# Mutating a nanobody against a bacterial 4Fe-4S ferredoxin

Target, a bacterial 4Fe-4S ferredoxin: MAREAKQVKEKKTAKSTSKRKKVVSIDVFKAWCKGCGICISFCPKEVLAQDEDGHAYPKNLDACIACMQCELRCPDFAITVITEDRLNAGKGGPTHG

Starting nanobody, numbered sequentially: QVQLQESGGGLVQAGGSLRLSCAASGTTSGIVMSGWYRQAPGKERELVASINRYGATRYADSVKGRFTISRDNAKNTVYLQMNSLKPEDTAVYYCAVYRRNPYRPYGLDAYWGQGTQVTVSS

Predicted complex (target, then binder):
């Protein structure tokens, strides 16, 4: 069982992060966002900044690599990384007639 | 709580233009993203263009430079301007909006229009 006691960095995590193919948006639900700044601090690409009210917003959306750190670390569940896969998998039916 | 009414589809010759409109009734305060999808017979539905509430736009590679998404917040309407149309653009086009679900972490609810046929003749 010594398979991954070592650092198995990108190889094993890449399988679970294939969604980074296409980021469509990042959205911050201001009703839940407390302005703690955790998501900003942990974003490896400096995508997020604080607005004048102290809430996070996606200032540099094009730099996002869909690492999901902002979602995973938000204690209030206020930030969502919206990928194309997530949109396509969410709802079933087009109203195709 | 969002109803969508699409308009502007139809038959057009290759090289022509169409402008699709998607009027939302209800509130736009919870809408975080709007977009246009298309689905041709026998193909998967694809996202053609999107615009988020911060104004950022995204386009499928197949339509970049030919299609433009825009929004009129005063009319709660999203537009898709389609120029230089090709027979390959023939599909049913669907407007979609995504609204924040305040009861579920990361929750988004999708609302769809009825679909409008766009047919591009060669």
């Amino acid at each position: 069982m010594a398979r991954e006691a070592k650092q198995v960095k990108e190889k094993k995590t890449a399988k679970s992060t294939s969604k980074r193919k296409k980021v469509v948006s990042i959205d911050v639900f201001k009703a839940w966002c407390k302005g703690c700044g955790i998501c900003i601090s942990f974003c490896p690409k400096e995508v997020l900044a604080q607005d004048e009210d102290g809430h996070a917003y996606p200032k540099n959306l094009d730099a996002c690599i869909a690492c999901m750190q902002c979602e995973l670390r938000c204690p209030d569940f206020a930030i969502t990384v919206i990928t194309e896969d997530r949109l396509n998998a969410g709802k079933g039916g087009p109203t195709h007639g | 709580q969002v109803q969508l009414q699409e308009s502007g589809g139809g038959l057009v010759q290759a090289g022509g233009s169409l402008r699709l409109s998607c009027a939302a009734s209800g509130t736009t305060s919870g809408i975080v993203m709007s977009g246009w999808y298309r689905q041709a017979p026998g193909k998967e539905r694809e996202l053609v263009a999107s615009i988020n509430r911060y104004g950022a736009t995204r386009y499928a590679d197949s339509v970049k430079g030919r299609f433009t998404i825009s929004r009129d917040n005063a009319k709660n309407t999203v537009y898709l301007q389609m120029n230089s149309l090709k027979p390959e653009d023939t599909a049913v086009y669907y407007c979609a909006v995504y609204r924040r679900n305040p009861y579920r972490p990361y929750g988004l609810d999708a609302y769809w229009g009825q679909g409008t046929q766009v047919t591009v003749s060669s």

All structures and effects on binding described here were computed, not measured in a laboratory.

## Trial 1: Y to F at position 54

In the binder's CDR2, Y54 hydrogen-bonded to the backbone of target V28 and lay against P58. The mutant was predicted to perform far worse than the parent sequence, here the starting nanobody. It had no reliable pose, suggesting that the missing hydroxyl had anchored the loop.

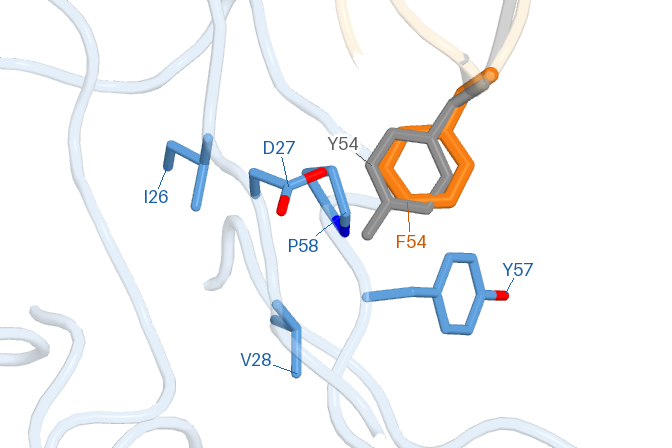
Y to F at position 54, overlaid on the parent pose near target V28 and P58, with the old side chain gray, the new orange and target residues blue. Dashes in these pictures mark polar contacts in a single prediction; the description keeps to bonds found in a majority of the models.

## Trial 2: S to D at position 50

S50 in CDR2 only grazed target V24. With aspartate there, the binder was predicted to bind much less strongly. No dependable complex emerged, possibly because a charge was poorly tolerated beside the nonpolar valine.

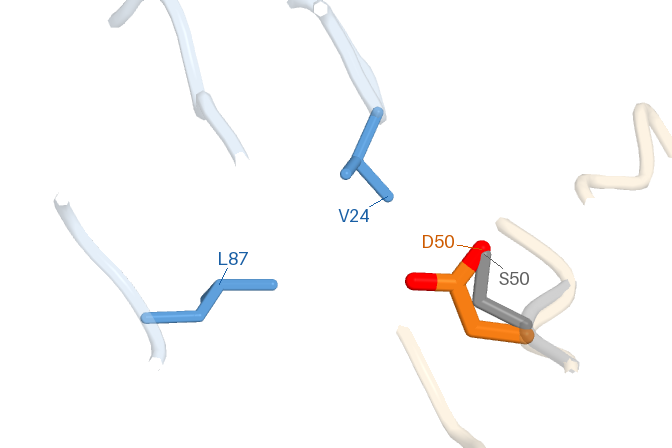
S to D at position 50, overlaid on the parent pose near target V24 and L87.

## Trial 3: Y to S at position 98 and Y to L at position 106

In CDR3, Y98 rested on target L87, while Y106 lay against target E71 and F77 and hydrogen-bonded to the E71 backbone. With both mutations, modelled binding appeared far less tight. The pose was uncertain. Losing aromatic surface was a plausible cause, but neither mutation was tested alone.

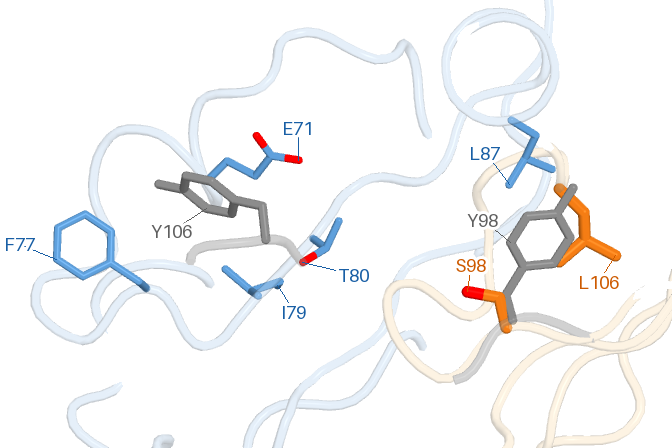
Y to S at position 98 and Y to L at position 106, overlaid on the parent pose near target E71, F77 and L87.

## Trial 4: M to H at position 33 and N to R at position 101

M33 in CDR1 contacted target V24 and L87, and N101 in CDR3 brushed target W32. The pair appeared highly detrimental to predicted binding. The binder could not be placed reliably. Polar histidine may have suited the hydrophobic patch poorly, although the arginine could also have contributed.

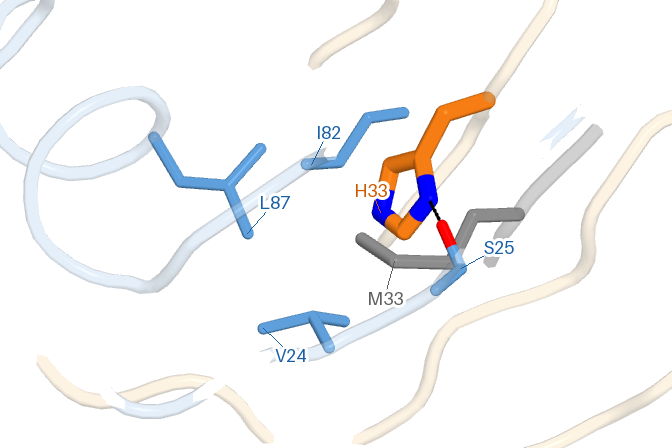
M to H at position 33, near target V24, I82 and L87.

## Trial 5: N to D at position 52

N52 in CDR2 sat against target S25 and hydrogen-bonded to it. With aspartate in place, the binder roughly matched the parent sequence in the prediction, and the mutation was not kept. D52 made the same contacts, probably because it has a similar shape and can also accept a hydrogen bond.

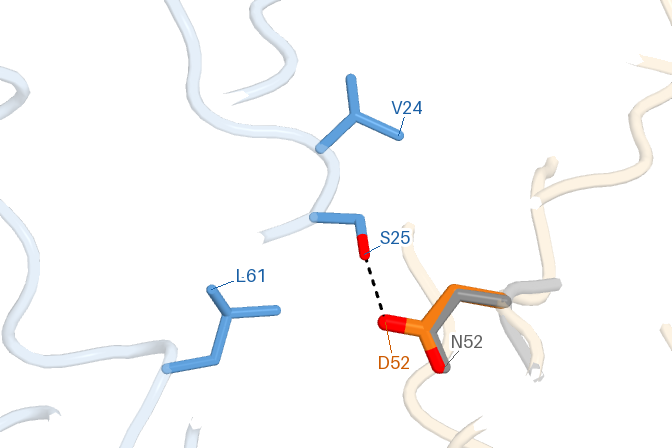
N to D at position 52, near target V24, S25 and L61.

## Trial 6: Y to E at position 106

This mutation replaced the CDR3 tyrosine that met target E71 and F77. The glutamate form was computed to perform far worse than the parent sequence. E106 made no lasting contact and binder P105 left target F77, although binder L47 reached target V24. Loss of the ring, perhaps compounded by repulsion from E71, was the likely reason.

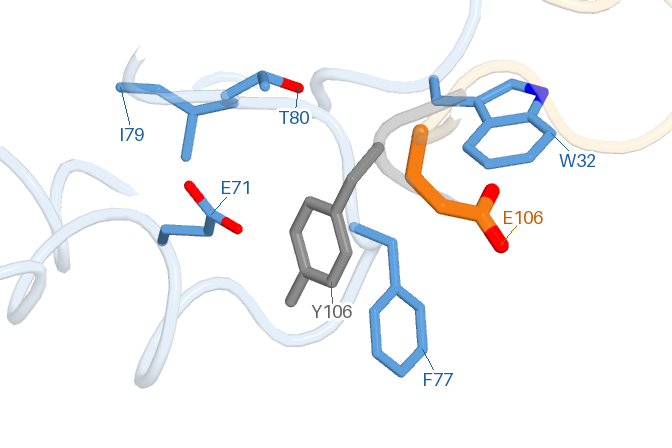
Y to E at position 106, near target E71, F77 and T80.

## Trial 7: A to S at position 56 and A to D at position 110

A56 in CDR2 lightly touched target L61, as A110 in CDR3 did target K91. So mutated, the binder was predicted to bind more strongly, and it became the parent sequence. Both contacts stayed marginal, but framework R45 gained a hydrogen bond to the backbone of target G92. Attraction between D110 and K91 may have helped, though neither mutation could be credited separately.

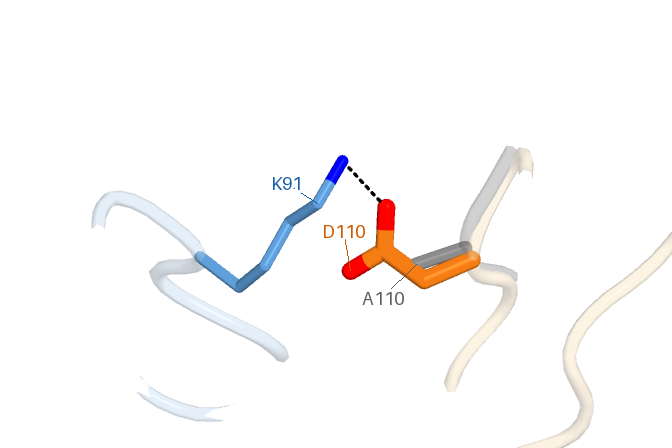
A to D at position 110, near target K91.

## Trial 8: M to H at position 33 and G to Y at position 107

Binder M33 lay against target V24 and L87, whereas G107 in CDR3 had no stable contact. With these mutations, the modelled binder appeared to hold the target far less tightly. As in the earlier pair containing H33, no trustworthy pose resulted, which cast suspicion on the histidine without isolating it.

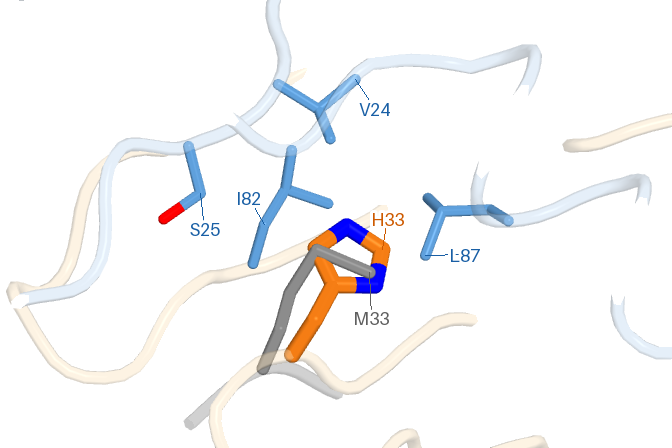
M to H at position 33, near target V24, I82 and L87.

## Trial 9: G to Y at position 107

Binder G107, with no regular partner on the target, was next mutated alone. Tyrosine appeared detrimental to predicted binding. It found no partner either, and CDR3 contacts rearranged: P102 left target F29, P105 moved from target F77 to F29 and W32, and Y106 lost its bond to the target E71 backbone. Glycine probably permitted a loop shape that tyrosine disturbed. The larger drop in trial 8 suggested additional harm from H33.

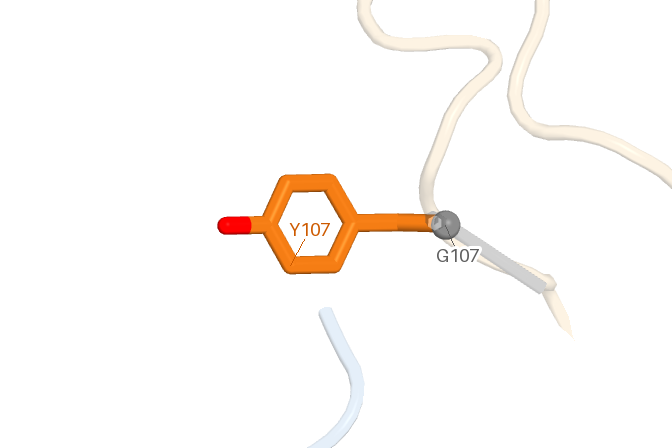
G to Y at position 107, with no target residue close enough to draw.

## Trial 10: Y to S at position 106

In this parent, Y106 lay against target E71, F77 and T80 and bonded to the E71 backbone. With serine in place, the binder was predicted to underperform the parent sequence. S106 hydrogen-bonded to E71, but the packing disappeared, as did the bond from binder R45 to target G92. A hydrogen bond apparently could not replace the ring.

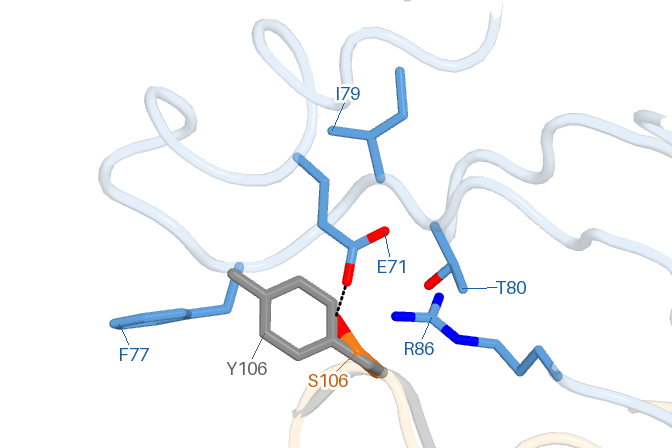
Y to S at position 106, near target E71, F77 and T80.

## Trial 11: D to Y at position 110

Binder D110 just reached target K91. The tyrosine form performed far worse than the parent sequence in the prediction. Y110 settled against target G90, while the framework lost its contacts from R45 to target G92 and from L47 to target E84. Added bulk or lost charge may have unsettled this part of the interface.

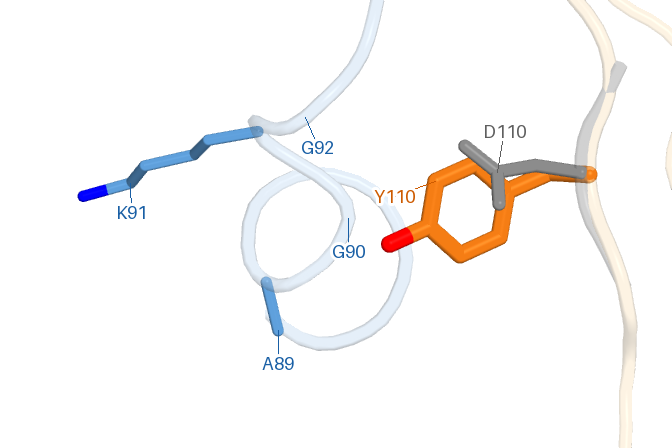
D to Y at position 110, near target G90, K91 and G92.

## Trial 12: N to T at position 52 and D to Y at position 110

Binder N52 hydrogen-bonded to target S25, and binder D110 skimmed target K91. Carrying both mutations, the binder was predicted to bind much less strongly. Its placement was unreliable. Y110 had caused a large drop alone, so the threonine's contribution remained unclear.

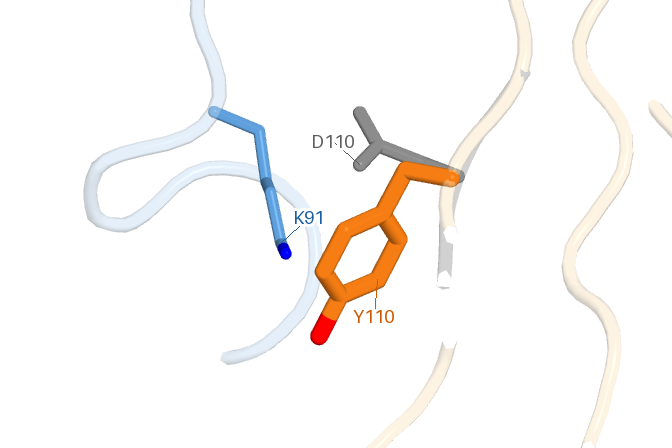
D to Y at position 110, overlaid on the parent pose near target K91.

## Trial 13: R to V at position 58 and R to I at position 100

R58 in CDR2 bonded to the target V23 backbone and leaned on V24. R100 in CDR3 formed a salt bridge with target D27, lay against F29 and hydrogen-bonded to T80. With both replaced, computed binding appeared far weaker. No convincing pose remained, plausibly because short nonpolar side chains could not reproduce those polar interactions. The effects were not separated.

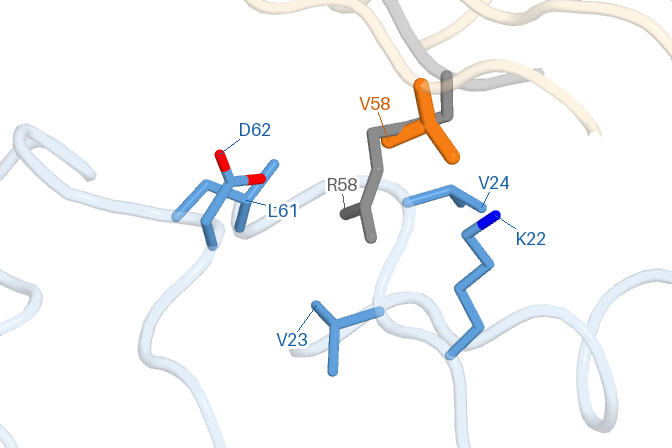
R to V at position 58, near target V23, V24 and D62.

## Trial 14: S to W at position 56 and R to V at position 104

Binder S56 grazed target L61, and R104 in CDR3 grazed target W32. Together the mutations appeared strongly detrimental to predicted binding. W56 pressed against target N60 and L61, but the pose shifted. Binder R100 lost its salt bridge to target D27, and framework R45 and L47 lost target G92 and E84. The bulky tryptophan may have displaced the binder, though V104 could have contributed.

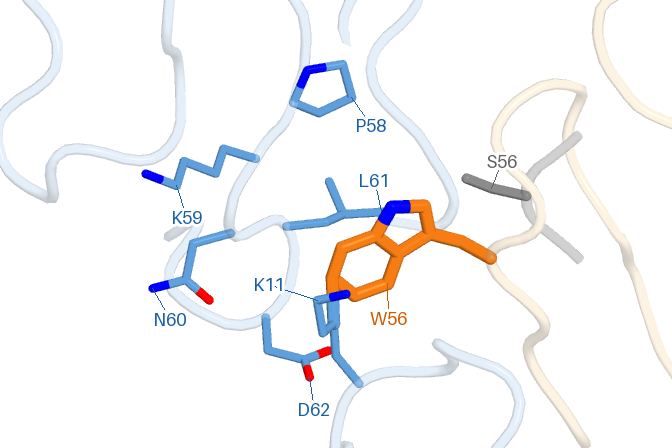
S to W at position 56, near target N60 and L61.

## Trial 15: D to Y at position 109

D109 in CDR3 had no persistent target contact. With tyrosine in place, the binder was predicted to outperform the parent sequence and replaced it. Y109 also lacked a steady contact, although binder P105 now rested on target W32. An indirect effect on the loop was possible, but the contacts did not establish a cause.

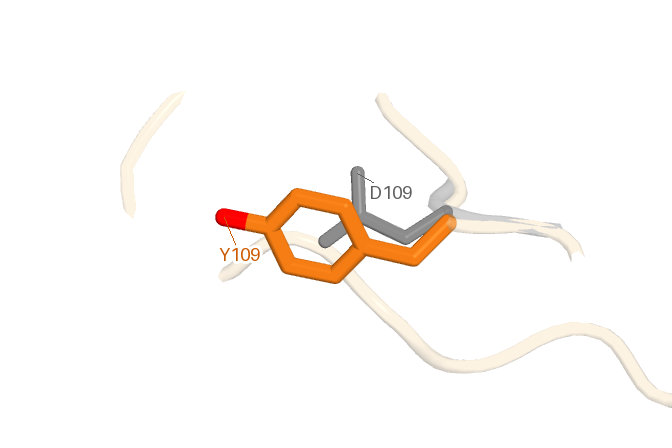
D to Y at position 109, with no target residue close enough to draw.

## Trial 16: M to V at position 33

Binder M33 still touched target V24 and L87. The valine form was predicted to perform better than the parent sequence and was carried forward. V33 kept V24 and exchanged L87 for target I82. Hydrogen bonds appeared from binder Y37 to target N88 and from binder N52 to the target V24 backbone, and binder R53 gained packing against target D27. A shorter, still hydrophobic side chain probably allowed a closer fit.

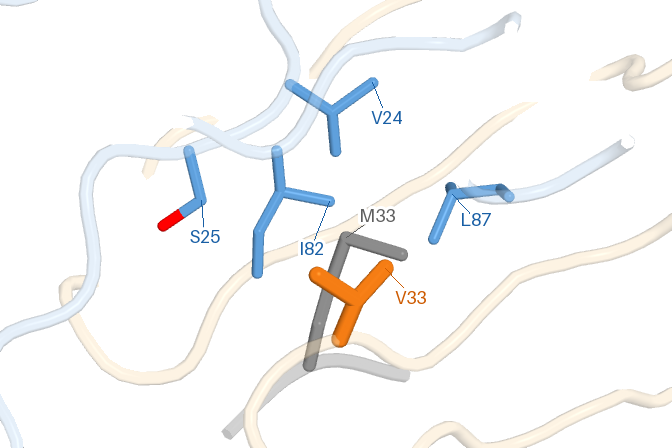
M to V at position 33, near target V24, I82 and L87.

## Trial 17: Y to H at position 59

Y59 in CDR2 hydrogen-bonded through its backbone to target K22. With histidine, the binder was expected to bind about as strongly, and the parent sequence was retained. H59 had no consistent contact, suggesting that this bond contributed little.

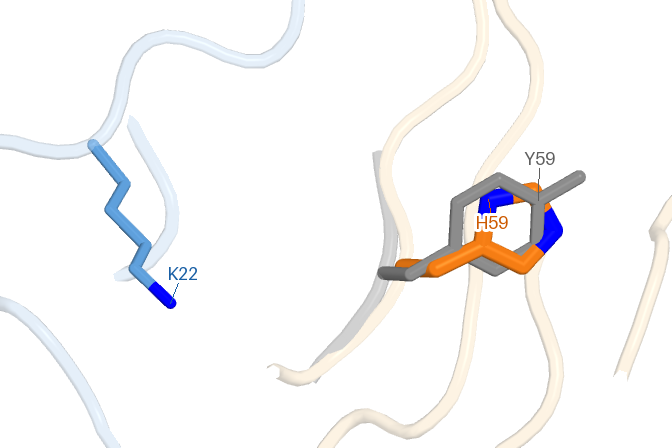
Y to H at position 59, near target K22.

## The final design and the target's preferences

The best design came from trial 16 and carried V33, S56, Y109 and D110. It was predicted to bind far better than the starting nanobody, with a confidently modelled interface.

Final sequence: QVQLQESGGGLVQAGGSLRLSCAASGTTSGIVVSGWYRQAPGKERELVASINRYGSTRYADSVKGRFTISRDNAKNTVYLQMNSLKPEDTAVYYCAVYRRNPYRPYGLYDYWGQGTQVTVSS

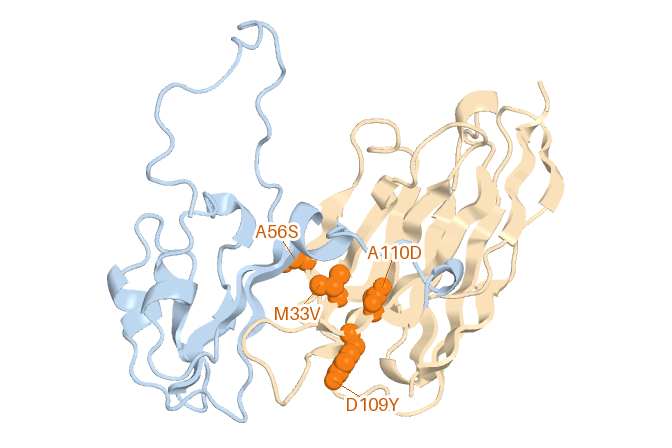
The final complex, with the target pale blue, the binder pale orange and side chains that differ from the start as orange spheres.

The predictions favored a binder that met target D27 with salt bridges from R53 and R100, and the target backbone at V23, V24 and V28 with hydrogen bonds from R58, N52, R53 and Y54. Position 54 needed its hydroxyl, while position 52 accepted asparagine or aspartate. Support for the arginines came only from their contacts and one paired mutation.

For packing, the predictions favored a compact hydrophobic residue at binder position 33, facing target V24 and I82, and tyrosine at 106, against target E71 and T80. They also favored glycine at 107, tyrosine at 109, and serine at 56 together with aspartate at 110, although these residues had little direct contact.

The predictions argued against aspartate at binder position 50, glutamate or serine at 106, tyrosine at 107 or 110, and probably histidine at 33. Large side chains that gained a local contact were disfavored when established contacts elsewhere were lost.